A tyrosine on a strand is the landmark of this site on a phage protein from Pedobacter, with a lysine close by and aspartate-rich loops around it. The binder is an antibody Fv. All the structures and binding changes described here are computed rather than measured.

Target: MNTQILNKYGFNFIKKADGTKLISNTSTSYIASYISEYSAPELIQEYIDDVDRCLSGQFDLVEDTTKSTDFIYAKLYPDGLYFDDDEMLPLYDLRELLSSWKEFLEGN

Starting Fv: VH: EVQLVESGGGLVQPGGSLRLSCAASEITISKNLMRWVRQAPGKGLEWVSDISYNGSTNYADSVKGRFSISRDNSKNTMYLQMSDLRAEDTAVYYCARKIQEGNIRMYVWGQGTTVTVSS VL: DIQMTQSPASLSASVGDRVTISCQASQDIYKDLNWYQHKPGRAPKLLIFDASKLQTGVPSRFSGSGSGTHFTLTISSLQPEDIATYYCLQHFRRSFTFGGGTKVEIK

Co-folded model of the target and the binder:
């Protein structure tokens, strides 16, 4: 759980009484909505593996650079994740957000 | 089945105005990057304008300051307001959208609406 | 502004011929290139997306290759129904540029 990165993006992980897990956000963020749409830990791990390929200079090994959800366009490039308004999420920050969310979803 | 239907084309004099419409079915326009593309007679396809899901707009240099893209989410309809029309704006105008369906990326096109700018 | 140079502008070939069409980008667009088939009176039809991925329902005689700045569309065995104009489209990030098109005809 990377609390420094969570604080940078204003993320708060919340488990409701009914067991529902969500991301509450203290700032503007379609980023929180974007991350929260990845709800399967094994698919989040596949995404982390692709981010790690980018971080290690192995972008050519990423088979699917389209990382859109149902509501938010996103595409992975060697330097970051780009949304349709050209806002970019740096690879390190993306990796830590995904890893922290996966850890929370897994119940630790 | 997703459908995009363009309308509002017609014959207009130079300097005139038209508003094109793109009505969508089975998708929500406000959740998609939507684009206008045109094809002048005997020419290739040319991008004109787009509007992102967050409302930001972009225009080809050839139409900046004359065309305005917008949408009405309550009618699930995108618009292209064309002003100060010129002969070179004569074209079939298509609306297009990017479909996000899992990891598959697709563009869906309407059938087009014809704009003729003639004295 | 990313410019796309498509060649040839037209070609004529026999049924069964192998046809190759190329596009050159003015900068690295990675694999962000689609190929479309356009027949008069119809909307453009997606054939290949992201340089080499075959769209569902498109015959396997169509294939795409390339990355970076140079891309090709190949029709392995031209059929009468393949008469059309073919366009490449780059979609790097939000940028969106068509090639000039290639008109394909049967001899």
């Amino acid at each position: 759980m990377n609390t420094q990165i969570l604080n940078k993006y204003g993320f708060n992980f919340i488990k409701k009484a009914d067991g529902t897990k969500l991301i509450s956000n203290t700032s503007t963020s379609y980023i929180a909505s974007y991350i929260s749409e990845y709800s399967a830990p094994e698919l989040i791990q596949e995404y982390i593996d692709d981010v790690d390929r980018c971080l290690s200079g192995q972008f050519d090994l990423v088979e699917d650079t389209t990382k859109s959800t149902d509501f938010i366009y996103a595409k992975l490039y060697p330097d970051g994740l780009y949304f349709d308004d050209d806002e970019m999420l740096p690879l390190y920050d993306l990796r830590e957000l995904l890893s922290s969310w996966k850890e929370f979803l897994e119940g630790n | 089945e997703v459908q995009l239907v363009e309308s509002g084309g017609g014959l207009v004099q130079p300097g005139g105005s038209l508003r094109l419409s793109c009505a969508a079915s089975e998708i929500t326009i406000s959740k998609n990057l939507m684009r206008w593309v045109r094809q002048a007679p005997g020419k290739g396809l040319e991008w004109v304008s787009d509007i992102s899901y967050n409302g930001s707009t972009n225009y080809a240099d050839s139409v900046k300051g004359r065309f305005s893209i917008s949408r009405d989410n309550s009618k699930n309809t995108m618009y292209l307001q064309m002003s100060d029309l010129r002969a070179e704006d004569t074209a079939v105008y298509y609306c297009a959208r990017k479909i996000q369906e899992g990891n598959i990326r697709m563009y869906v096109w309407g059938q087009g609406t014809t704009v003729t700018v003639s004295s | 502004d990313i410019q796309m140079t498509q060649s040839p502008a037209s070609l004529s070939a026999s049924v069964g011929d192998r046809v190759t069409i190329s596009c050159q980008a003015s900068q690295d667009i990675y694999k962000d290139l689609n190929w479309y088939q356009h027949k008069p009176g119809r909307a453009p039809k997606l054939l290949i997306f992201d340089a080499s991925k075959l769209q569902t329902g498109v015959p396997s005689r169509f294939s795409g290759s390339g990355s970076g700045t140079h891309f090709t569309l190949t029709i392995s065995s031209l059929q009468p129904e393949d008469i059309a104009t073919y366009y490449c489209l780059q979609h790097f990030r939000r940028s969106f540029t068509f090639g000039g098109g290639t008109k394909v005809e049967i001899k």

Binder residues carry H: or L: for the heavy or light chain, target residues have no prefix, and numbering is sequential along each chain. At the start, the light chain gathers around that tyrosine, Tyr77, and its neighbour Lys75, while the heavy chain meets Thr66, Phe71, Tyr73 and Asp85. Each mutant is built on and compared with the reference, the best design so far.

The predicted interaction made by the L:R94K mutant loses a great deal of strength against the starting reference. L:Arg94, in CDR-L3, only grazes Asp84, Asp85 and Asp86, yet with lysine the Fv cannot be placed reliably. The charge is conserved, so arginine's reach or broad guanidinium group may matter, though such faint contacts hardly explain the loss.

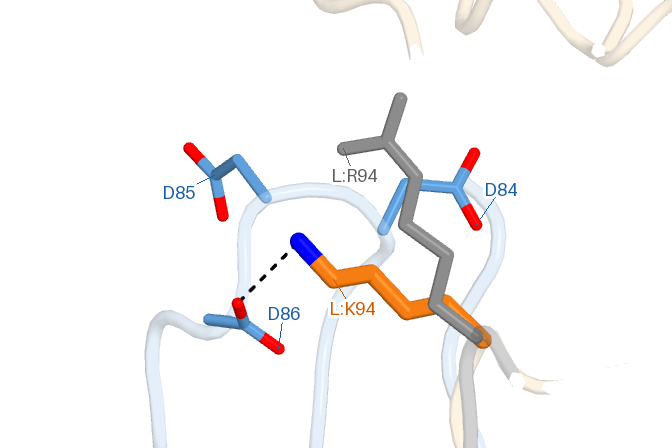
L:R94K beside Asp84, Asp85 and Asp86, with the old side chain gray, the new one orange and target residues blue. The close-ups each come from a single predicted structure, whose polar contacts are dashed; the discussion ignores those that don't recur across predictions.

The H:L33D mutant is modelled to bind far less tightly than the reference. H:Leu33 of CDR-H1 lies at the edge of contact with Asp84, and the mutant has no dependable pose. A carboxylate there would plausibly be repelled by the acidic loop.

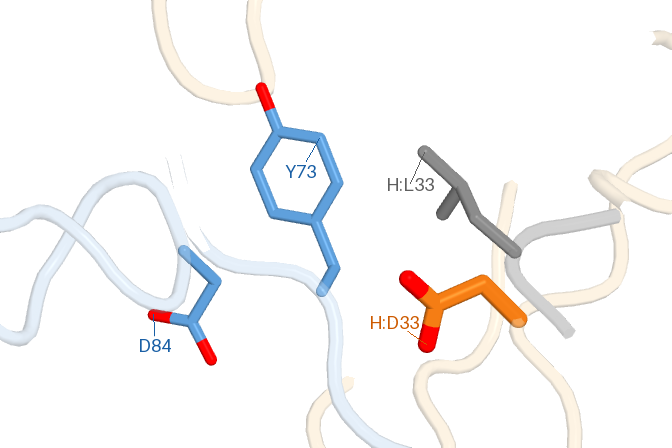
H:L33D with Tyr73 and Asp84 of the target.

Once H:N32Q is made, the computed interaction is strengthened, and this mutant becomes the reference. H:Asn32, in CDR-H1, has no persistent contact with the target, whereas glutamine brushes Asp70, Phe71 and Asp84. The extra methylene may bring a neutral amide within reach of these loops, though the contacts are tenuous.

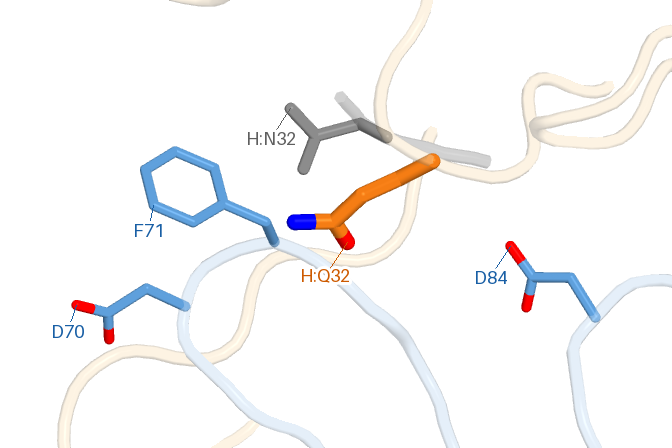
H:N32Q with Asp70, Phe71 and Asp84.

The L:Y30R mutant is expected to lose much of its affinity. L:Tyr30 of CDR-L1 rests against Phe59, Tyr77 and Pro78, and arginine yields no convincing complex. This patch of rings probably suits an aromatic partner better than a flexible, charged one.

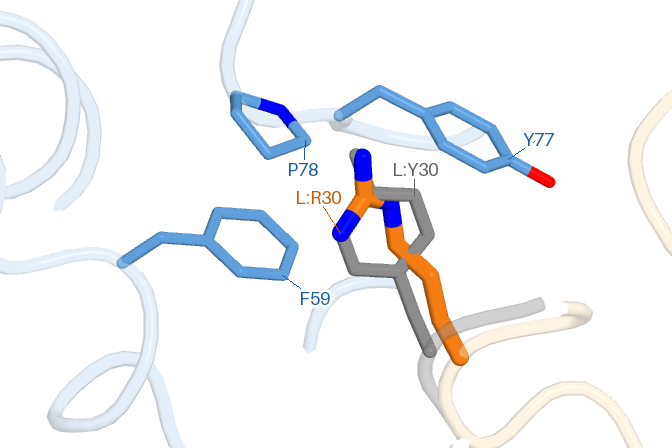
L:Y30R with Phe59, Tyr77 and Pro78.

The modelled interaction of the H:S52R mutant is much weaker than that of the reference. In CDR-H2, H:Ser52 sits against Asp85, while arginine forms a salt bridge with Asp84. H:Tyr53 gains contact with Ile72 and L:Arg94 bonds to the Asp84 backbone, but the backbone hydrogen bond that H:Leu33 makes to Asp84 in the reference disappears. Accommodating the bulk seems to cost more than the charge pair returns.

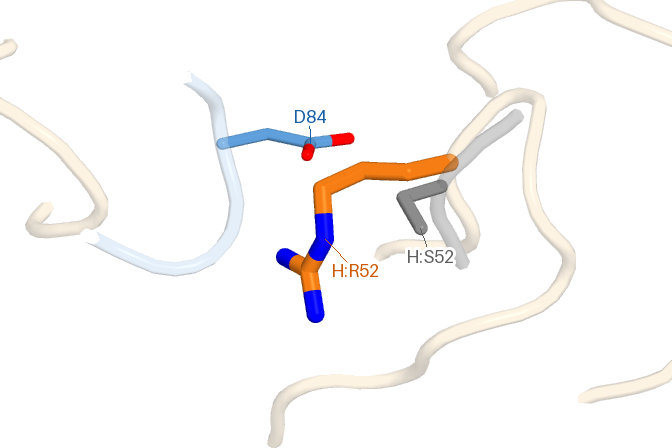
H:S52R beside Asp84, with the old binder laid onto the new pose.

With H:N54A and L:R94E together, the predicted complex is far less tight than the reference. Alanine removes the CDR-H2 amide that hydrogen-bonds to Asp85, and glutamate puts a negative charge beside Asp84, Asp85 and Asp86. No trustworthy pose emerges, and either substitution could be responsible.

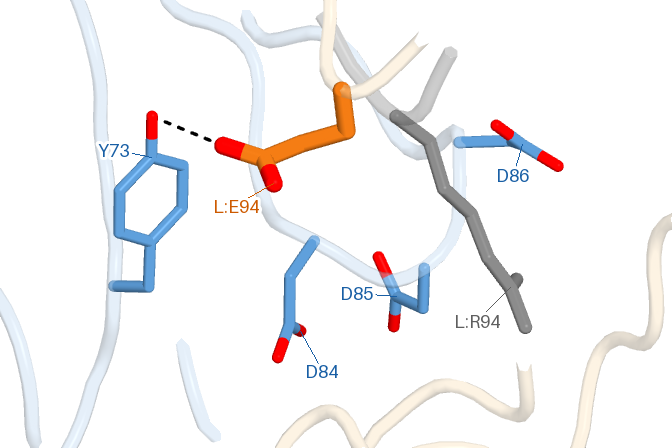
L:R94E with Tyr73, Asp84, Asp85 and Asp86.

Once L:Y30K is made, the computed interaction is severely undermined. Lysine offers no ring to Phe59, Tyr77 and Pro78, and the Fv again finds no settled position. Both cations fare alike, suggesting that this patch wants a broad nonpolar face.

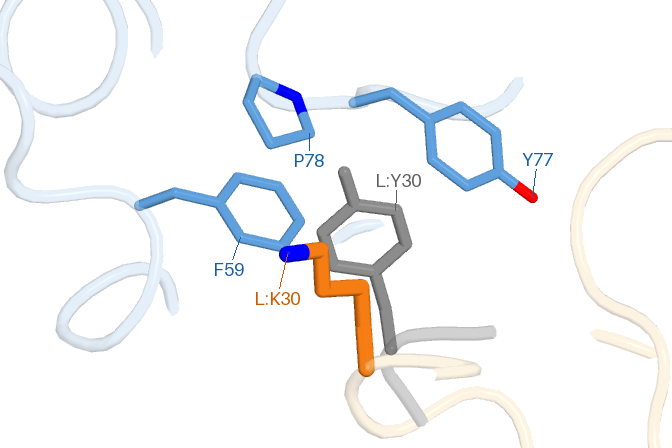
L:Y30K with Phe59, Tyr77 and Pro78.

The mutant carrying H:R105H and L:D32Q is predicted to lose affinity. H:Arg105 of CDR-H3 hydrogen-bonds to Thr66 but lies near the like charge of Lys75; histidine touches Thr66 and Tyr73 without that bond. In CDR-L1, L:Asp32 makes a salt bridge with Lys75 and a hydrogen bond to Tyr77, whereas glutamine touches both but offers only a neutral hydrogen bond to Lys75. L:Tyr30 also slips off Tyr77. These losses apparently outweigh any relief of repulsion and a new backbone bond from H:Tyr53 to Asp84.

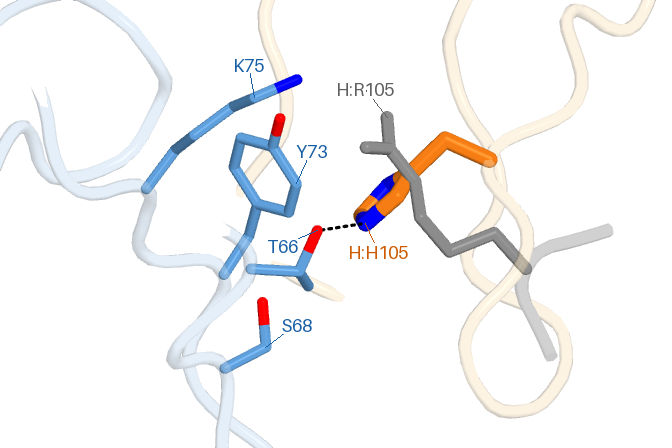
H:R105H with Thr66, Ser68, Tyr73 and Lys75.

The interaction made by the H:L33Y and L:R93N double mutant loses much of its modelled strength, and its pose is uncertain. In the reference, H:Leu33 lies against Asp84, while L:Arg93 of CDR-L3 spans Tyr77 and Tyr82 and pairs with Asp86. Tyrosine may crowd the acidic loop, and asparagine lacks arginine's length and charge, but the effects cannot be separated.

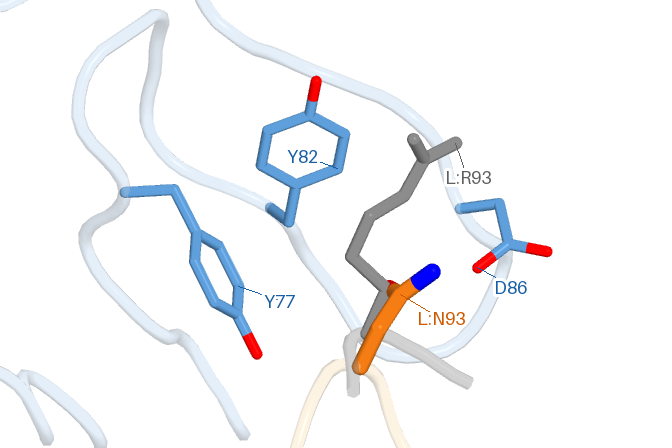
L:R93N with Tyr77, Tyr82 and Asp86.

The Fv with L:H91Y and L:R93T is computed to bind far less tightly than the reference. L:His91 of CDR-L3 skims Lys75 and Tyr77, where a larger ring may not fit. Threonine is probably too short to cover Tyr77 and Tyr82 and cannot form the Asp86 salt bridge. Without a reliable pose, both explanations remain conjecture.

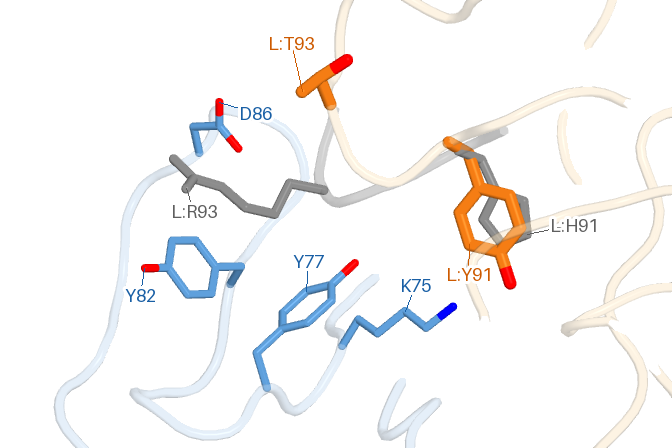
L:R93T and L:H91Y with Lys75, Tyr77, Tyr82 and Asp86, the mutant laid onto the earlier design's pose.

Once L:D32F and L:R93Y are made, the predicted interaction is badly undermined. The salt bridges to Lys75 and Asp86 both lose their binder partner, and no clear binding mode remains. Extra rings around Tyr77 appear to be a poor exchange for these charged groups.

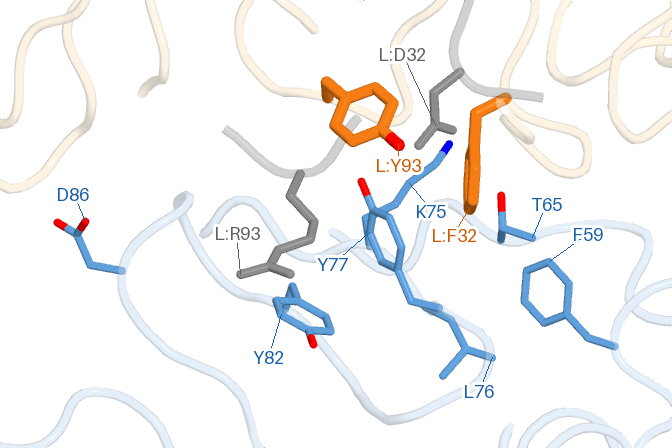
L:D32F and L:R93Y among target residues including Lys75, Tyr77, Tyr82 and Asp86.

The mutant combining L:D32Y and L:R94K is expected to lose affinity heavily. Tyrosine replaces the carboxylate that holds Lys75 and Tyr77, and the Fv's placement becomes doubtful. Since L:R94K is already damaging alone in the starting design, this says little about the tyrosine itself.

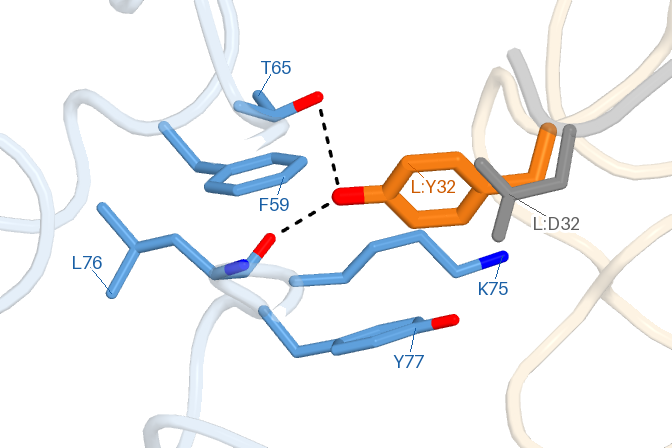
L:D32Y with Phe59, Thr65, Lys75, Leu76 and Tyr77.

The modelled interaction made by the L:F92V mutant gains strength over the reference, and the substitution is carried forward. Both side chains at this CDR-L3 position lean on Tyr77, so a ring is unnecessary for that contact. Elsewhere, packing is lost between H:Tyr53 and the target's Tyr30, and between L:Asp32 and Tyr77. The contacts do not explain the gain; the smaller valine may simply fit the loop better.

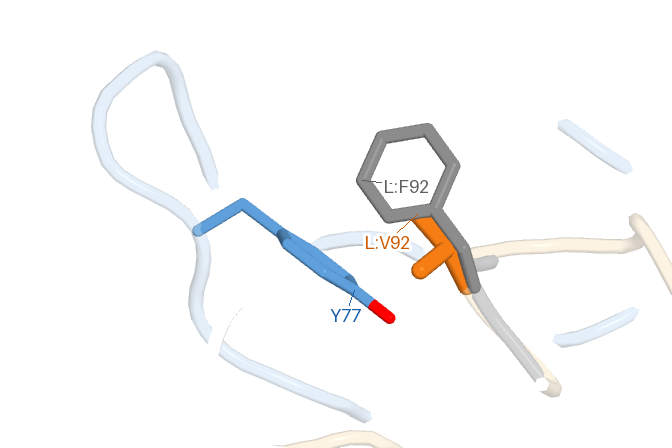
L:F92V beside Tyr77.

With H:K31I and H:K98Q, the complex is predicted to be tighter than the reference, and both substitutions are kept. In CDR-H1, H:Lys31 touches the target's Tyr30 and bonds backbone to backbone with Phe71. Isoleucine retains these contacts, adds packing against Ile72 and extends the backbone pairing to Tyr73, as might suit a β-branched residue that favors extended conformations. In CDR-H3, H:Gln98 stays against Tyr73 but gives up the lysine's salt bridge with Asp84. That aspartate gains contact with H:Ser52 and takes a backbone hydrogen bond from H:Tyr53 in place of H:Leu33, while L:Asp32 settles back against Tyr77. The isoleucine is a tempting explanation, but neither substitution is tested alone.

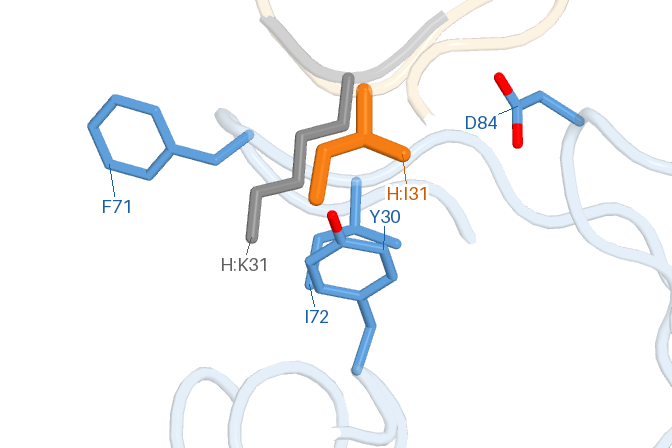
H:K31I with the target's Tyr30, Phe71, Ile72 and Asp84.

Once H:I31K and L:H91D are made, the computed interaction is weakened. The restored lysine holds no lasting contact, so this position's packing and backbone pairing vanish. L:Asp91 grazes Tyr77 but, unlike histidine, misses Lys75. New contacts from H:Leu33 and H:Tyr53 to Asp84, and from H:Tyr53 to the target's Tyr30, do not compensate. This fits a useful role for isoleucine, although the aspartate may share the blame.

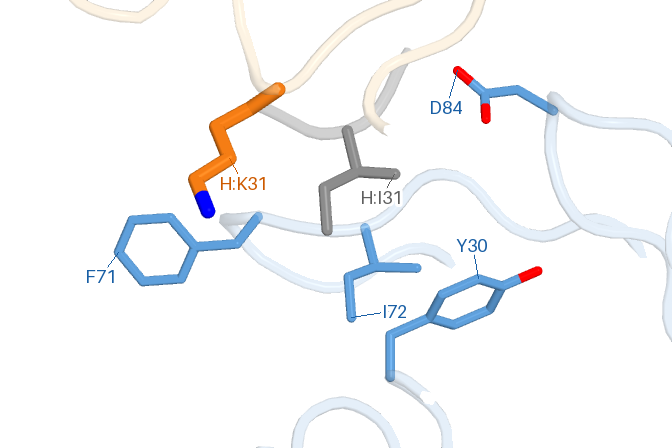
H:I31K with the target's Tyr30, Phe71, Ile72 and Asp84.

The L:D32S mutant is predicted to lose a great deal of affinity. Serine still hydrogen-bonds to Lys75, but the salt bridge and the hold on Tyr77 are gone. L:Val92 also leaves Tyr77, and H:Ile31 loses its packing with the target's Tyr30 and Ile72. This single substitution suggests that the carboxylate helps seat both chains.

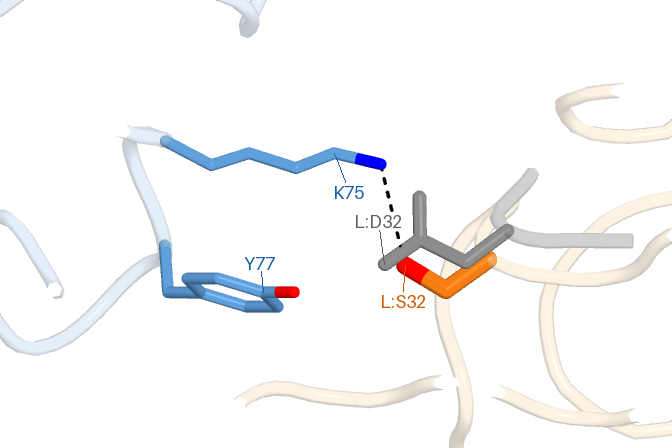
L:D32S with Lys75 and Tyr77.

The modelled interaction of the L:R93G mutant falls far below the reference in strength. Here L:Arg93 lies across Tyr77 and Tyr82, hydrogen-bonds to Tyr82 and takes Asp79 as its salt-bridge partner. Glycine preserves only the backbone bond to Tyr77, and H:Ile31 loses its packing and its bond to Phe71. The arginine side chain looks like another anchor, though glycine may also loosen the loop.

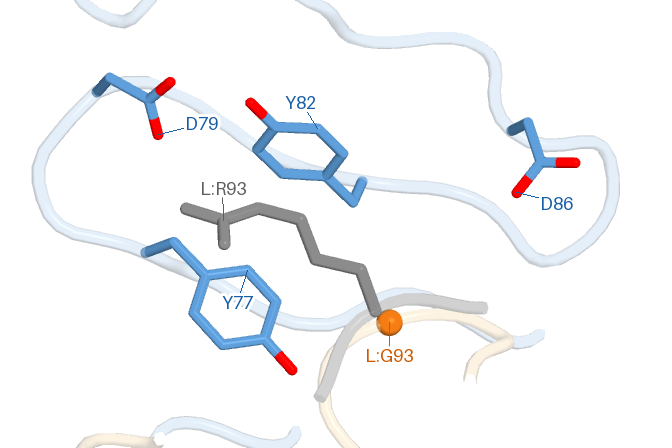
L:R93G with Tyr77, Asp79, Tyr82 and Asp86.

The Fv with L:Y30F and L:R94K is computed to bind far less tightly than the reference. Phenylalanine keeps the contacts with Phe59, Tyr77 and Pro78. L:Arg94 by now rests on Asp86 and bonds to it through the backbone, whereas lysine scarcely reaches it. H:Asn54 gains contact with Asp85, but H:Ile31 loses its backbone pairing and its contact with the target's Tyr30. Given its earlier result, L:R94K is the likelier cause, but a role for the missing hydroxyl is not excluded.

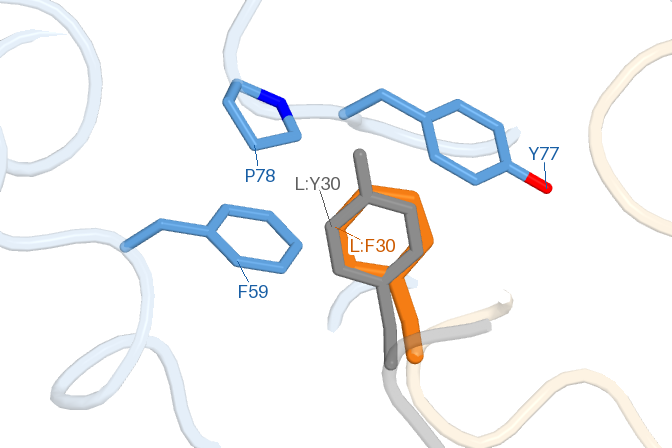
L:Y30F with Phe59, Tyr77 and Pro78.

The best design overall carries H:K31I, H:N32Q, H:K98Q and L:F92V. It is predicted to bind far better than the start, with a confidently modelled interface.

Final Fv: VH: EVQLVESGGGLVQPGGSLRLSCAASEITISIQLMRWVRQAPGKGLEWVSDISYNGSTNYADSVKGRFSISRDNSKNTMYLQMSDLRAEDTAVYYCARQIQEGNIRMYVWGQGTTVTVSS VL: DIQMTQSPASLSASVGDRVTISCQASQDIYKDLNWYQHKPGRAPKLLIFDASKLQTGVPSRFSGSGSGTHFTLTISSLQPEDIATYYCLQHVRRSFTFGGGTKVEIK

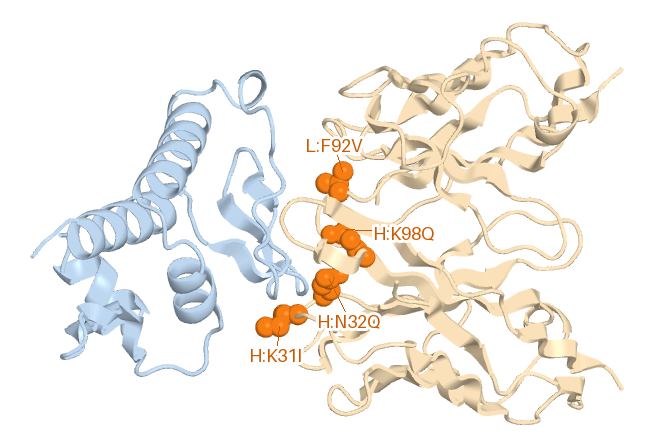
The final complex, with the target pale blue, the binder pale orange and side chains that differ from the start as orange spheres.

The predictions favor a light chain that surrounds Tyr77: an aromatic ring at L:30 against Phe59 and Pro78, an aspartate at L:32 linking Lys75 to Tyr77, and a compact valine at L:92. They also favor arginine both at L:93, across Tyr77 and Tyr82 toward Asp79, and at L:94, beside Asp86. On the heavy chain, they prefer glutamine at H:32 and the combination of a neutral glutamine at H:98 with isoleucine at H:31, which packs against Ile72 and pairs with the backbone of Phe71 and Tyr73. Modest, uncharged side chains at H:33 and H:52 suit Asp84 and Asp85.

They disfavor cations at L:30, removing the charged anchors at L:32 and L:93, and even the conservative lysine at L:94. Beside the acidic loop, both aspartate at H:33 and arginine at H:52 weaken predicted binding, so a complementary charge seems useful only where the side chain also fits.